Student: A tryptophan sits among the helices of this site on a DUF2384 domain-containing protein from an Actinomycetes bacterium.

The target is: MVRKGQVVSARTAAAVSKAALRASEYLGLKQKEFAQIVGVSPTKVSHLWAADYQLNSSIKSERENSILFIRLFKSLDAVLSDKEAARVWLRGENTALGDSPFNLIQSIEGLVHVVNYLESQQRQMDQ

The starting nanobody is: QVQLQESGGGLVQAGDSLRLSCTTSGSTSRIISVGWFRQAPGEEREFGASITGSRNTNYADSVKGRFTISRDNAKNTVYLQMNSLKAEDTAVYYCAASRDISLRGIRGYDYWGQGTQVTVSS

Tutor: That tryptophan is the target's W89, contacted by the nanobody's I32, D100 and I101, numbering sequentially along each chain. All structures and binding effects here are computed rather than measured.

Student: Call the best design so far the template. If the nanobody variant S54→R + D110→A were built, would it beat the template?

Tutor: Probably not; it is predicted to fall short. In CDR2, S54 hydrogen-bonds to the target's L80 backbone and touches S81, while arginine shifts to target D82. Nanobody N58, Y59 and K64 lose hold of target D126. Position 110 has no steady contact either way, but neither mutation is isolated.

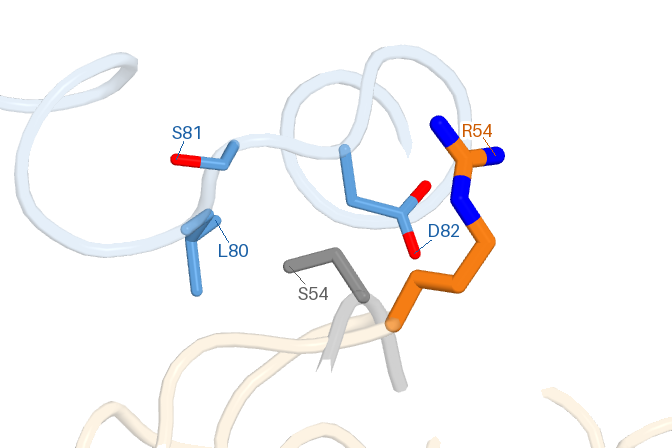
S54→R is shown with the old side chain gray, the new one orange, and target L80, S81 and D82 blue. These views use one predicted model apiece and draw its polar contacts as dashes; only those that persist from model to model count as bonds in the text.

Student: Is I32→Y + N56→Y enhancing, neutral or detrimental?

Tutor: Strongly detrimental in the prediction, with no reliable pose. In the template, CDR1's I32 rests against target W89, and CDR2's N56 bonds to the target's V79 backbone. Either ring might be too bulky.

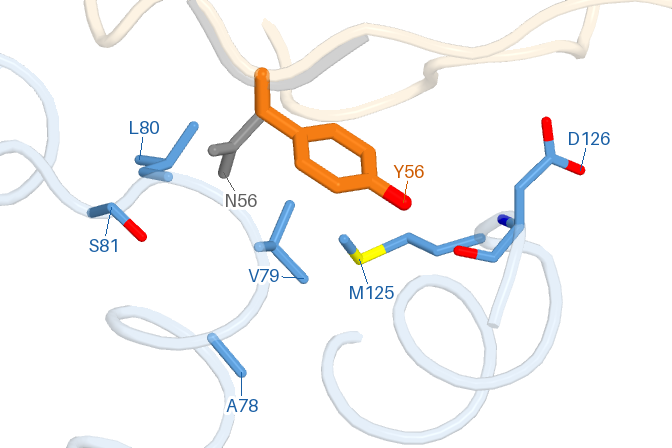
N56→Y is laid onto the template's pose near target V79 and M125.

Student: Where does N56→S belong: stronger binder, weaker binder or no change?

Tutor: Weaker, as modelled. Serine loses the bond to target V79, and nanobody N58, Y59 and K64 again release target D126. That backbone bond may help steady the neighbouring stretch.

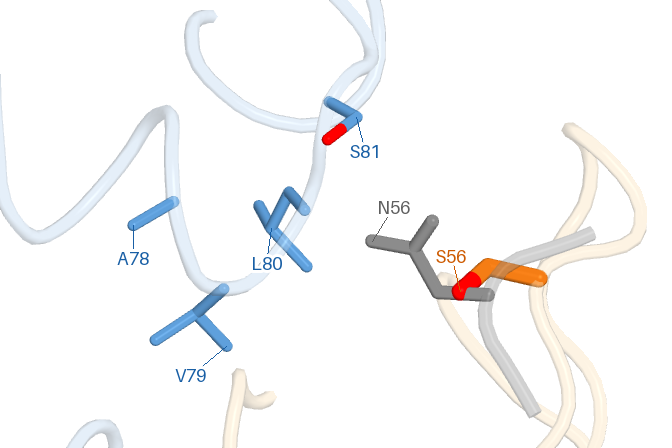
N56→S is shown beside target A78, V79 and L80.

Student: Does S29→G + R30→Y + D100→N outperform the template?

Tutor: No, it is predicted to underperform badly, and its placement is uncertain. Template S29 only grazes target V88, but R30 contacts target V88, G92 and E93, and D100 hydrogen-bonds to target W89, N94 and Y117. The blame cannot be divided here.

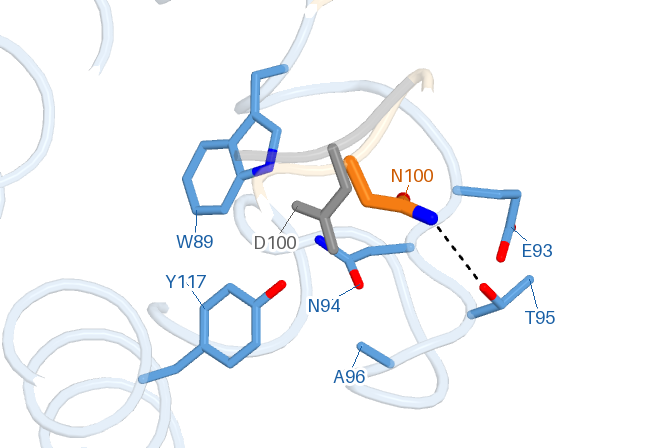
D100→N is shown among target W89, N94 and Y117.

Student: Would N56→F + I101→F help or hurt?

Tutor: Hurt greatly, by prediction; no dependable pose emerges. CDR3's I101 normally nestles among target V79, L80, W89, Y117, L118 and Q121. Phenylalanine may overfill that largely hydrophobic pocket, while at 56 it offers no side-chain hydrogen bond.

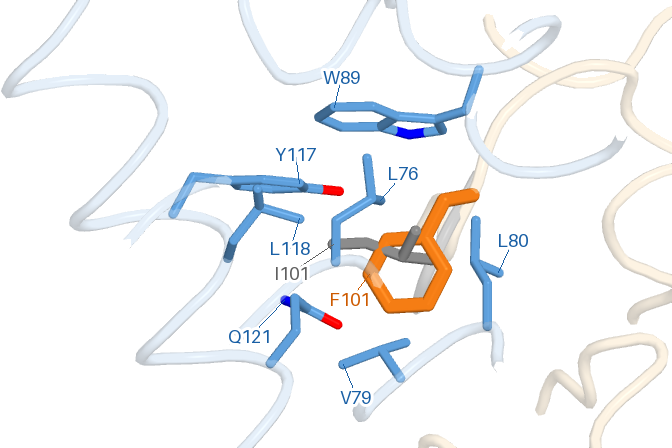
I101→F is shown among target V79, L80, W89 and Y117.

Student: Would S29→P beat the template?

Tutor: Probably not; it is expected to fall far short, with no trustworthy pose. Serine's faint contact with target V88 doesn't explain that. Proline may distort CDR1.

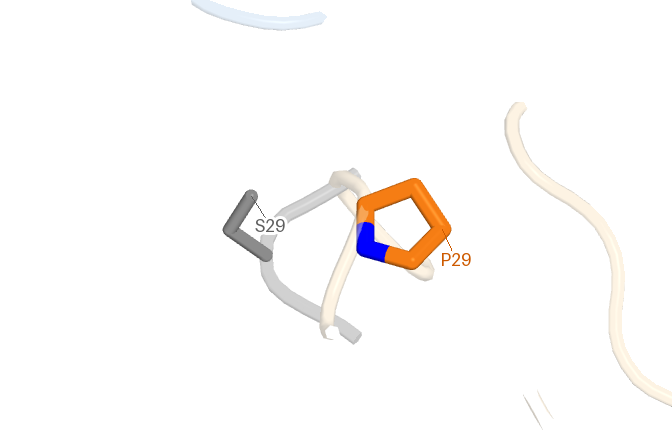
S29→P is laid onto the template's pose, with no target residue close enough to draw.

Student: How would you classify D100→N alone?

Tutor: As strongly detrimental to predicted affinity. Hydrogen bonds to target W89, N94 and Y117 give way to one with T95, and nanobody I101 stops packing against target Y117 and L118, though its backbone bonds to Y117. Asparagine is similar in size, so the site probably needs the carboxylate's ability to accept bonds through both oxygens.

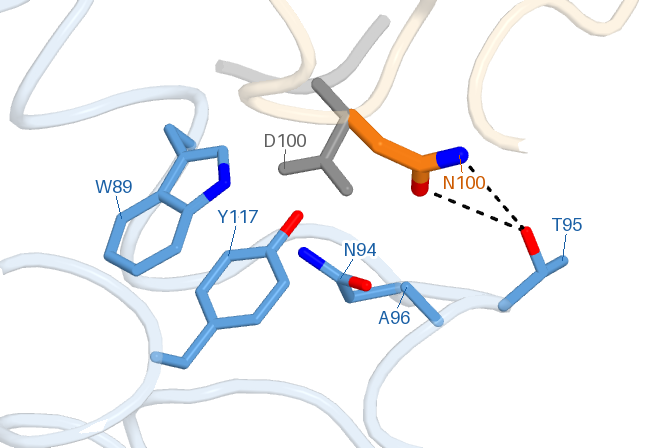
D100→N is shown with target W89, N94, T95 and Y117.

Student: Is T52→V stronger, weaker or unchanged?

Tutor: Stronger, as computed, and it becomes the template. Both side chains merely brush target V79 and L80, so the gain may be indirect. Nanobody I32 picks up target A85, L103 reaches target Q124, and S54 trades target L80 and S81 for D82. Framework K64 loses its salt bridge.

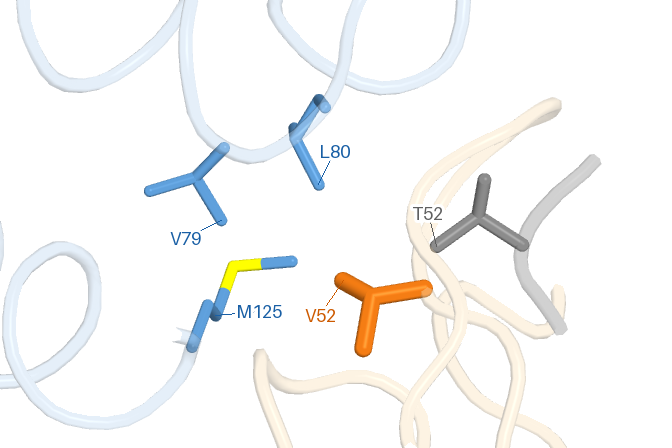
T52→V is shown near target V79, L80 and M125.

Student: Is it fair to say N56→D + I101→V + L103→H outperforms the template?

Tutor: No, its predicted binding is far poorer and its pose unresolved. Aspartate cannot donate N56's hydrogen bonds to the target's A78 and V79 backbone, valine shrinks the pocket residue, and histidine makes the contact with target Q124 and M125 more polar. Any of these could contribute.

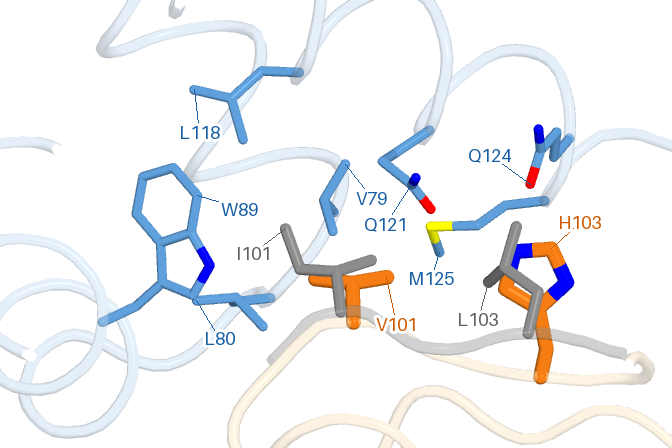
I101→V + L103→H is shown with target W89, Q121, Q124 and M125.

Student: Does N56→T + L103→F help or hurt?

Tutor: It helps predicted binding, and both mutations carry forward. Threonine keeps the bond to target V79 and the contact with M125. Phenylalanine retains target Q124 and M125 and adds Q121. Its broader face may help, but the pair shares the credit.

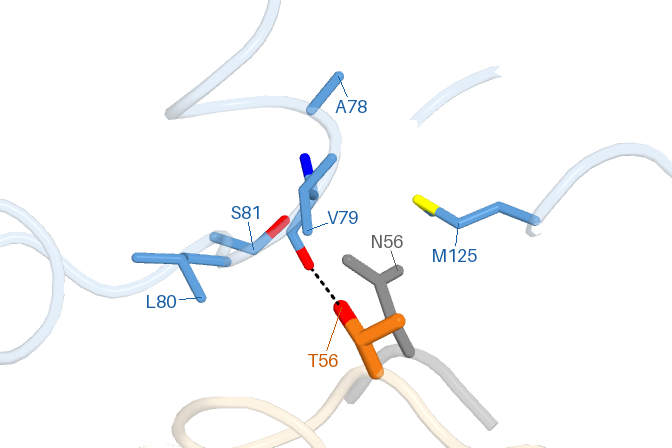
N56→T is shown beside target A78, V79 and M125.

Student: If built, would D100→I + I101→H beat this template?

Tutor: Probably not; it is modelled as far weaker, without a credible pose. Isoleucine cannot make aspartate's hydrogen bonds, and histidine would bring polarity against target V79 and W89, so both plausibly mismatch their surroundings.

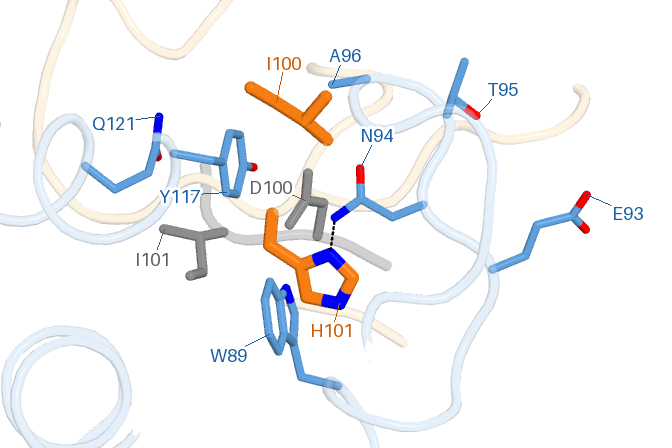
D100→I + I101→H is shown with target W89, N94, Y117 and Q121.

Student: Is R30→W enhancing, neutral or detrimental?

Tutor: Neutral in the prediction, so R30 stays. In this template arginine only skims target V88, and tryptophan does likewise.

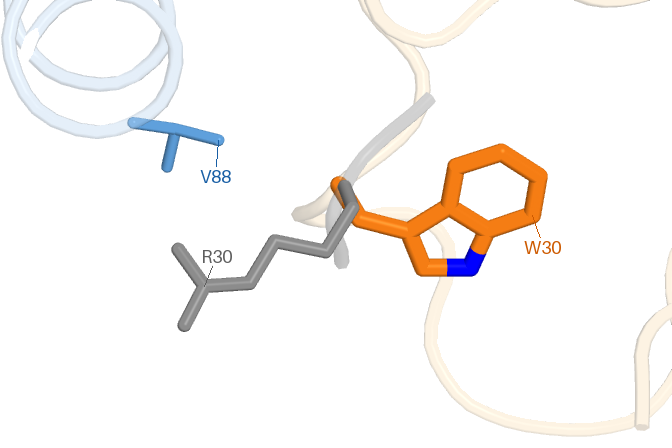
R30→W is shown near target V88.

Student: Which bin takes T56→L: stronger, weaker or no change?

Tutor: Much weaker, as modelled. Leucine lies against target V79 and M125 but loses the backbone hydrogen bond. Nanobody S54 and R55 also lose contacts with target D82 and S81, respectively. Hydrophobic contact apparently cannot replace that polar anchor.

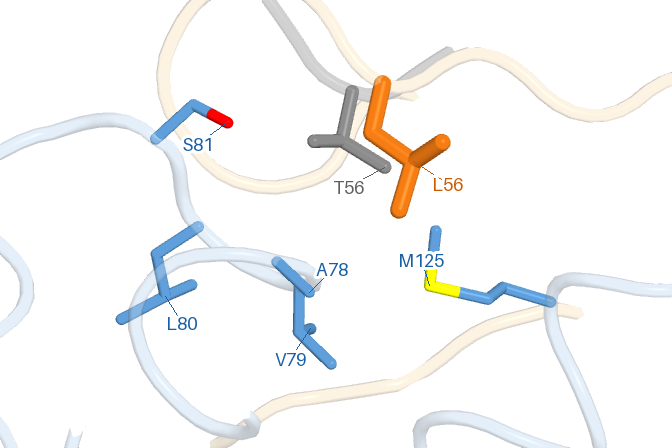
T56→L is shown beside target V79, S81 and M125.

Student: Does S54→M + I101→K outperform the template?

Tutor: No, it is expected to do far worse, and no pose is convincing. Methionine lacks the hydroxyl that bonds to target D82, and lysine would put a charge against target V79 and W89. Either could be costly.

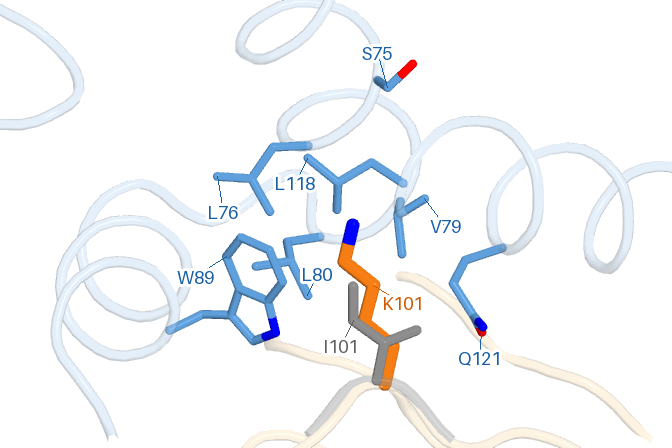
I101→K is laid onto the template's pose among target V79, L80 and W89.

Student: Would R55→P help or hurt?

Tutor: It hurts predicted binding severely. Arginine's packing and backbone hydrogen bond at target S81 vanish, and nanobody S54 swaps its bonds to target D82 for one to L80. Proline may also reshape CDR2.

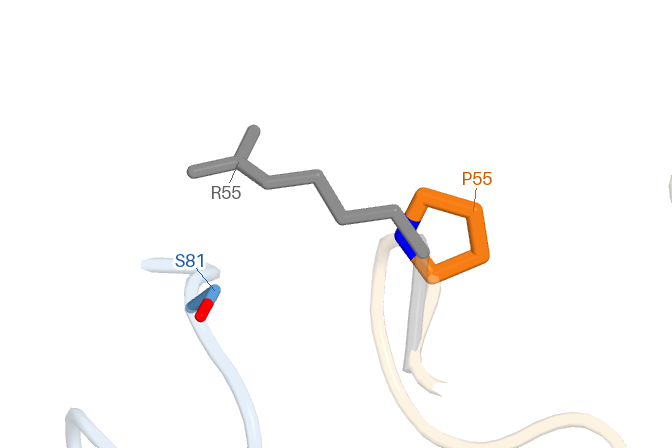
R55→P is shown beside target S81.

Student: Would V34→M + S54→R + F103→G beat the template?

Tutor: Most likely, yes; it is predicted to bind better and becomes the template. R54 bonds to the target's L80 and S81 backbone, while R55 loses its S81 bond. M34 has no steady contact, and G103 gives up the ring's packing. However, nanobody V52 and N58 now meet target M125, and I101 regains target L80, suggesting that the loops resettle. No single mutation earns the credit, and S54→R also appears in an earlier, poorer variant.

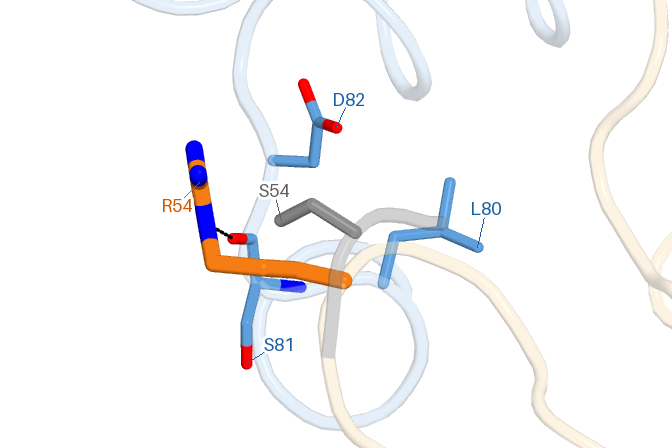
S54→R is shown with target L80, S81 and D82.

Student: Which design is best overall?

Tutor: The one carrying V34→M + T52→V + S54→R + N56→T + L103→G. It has a confidently modelled interface and is predicted to bind far better than the start.

Its sequence is: QVQLQESGGGLVQAGDSLRLSCTTSGSTSRIISMGWFRQAPGEEREFGASIVGRRTTNYADSVKGRFTISRDNAKNTVYLQMNSLKAEDTAVYYCAASRDISGRGIRGYDYWGQGTQVTVSS

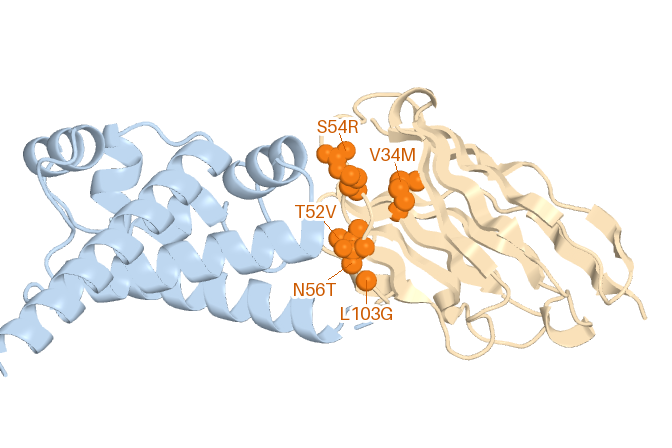
The final complex shows the target pale blue, the nanobody pale orange and the mutated side chains as orange spheres.

Student: What does this target want from a binder?

Tutor: The predictions favor aspartate at nanobody position 100, bonding to target W89, N94 and Y117, with isoleucines at 101 and 32 packed around that tryptophan. At 56 they favor threonine or asparagine, donating a hydrogen bond to the target's V79 backbone, and at 52 valine over threonine. Nanobody R54 and R55 lie against target S81, while N58, Y59, K64 and R104 hold target D126. Positions 30 and 103 allow some variety.

They disfavor removing the carboxylate at 100, serine or leucine at 56, and proline at 29 or 55. Rings at 56 and replacements for I101 also look risky, although that evidence comes only from combined mutations.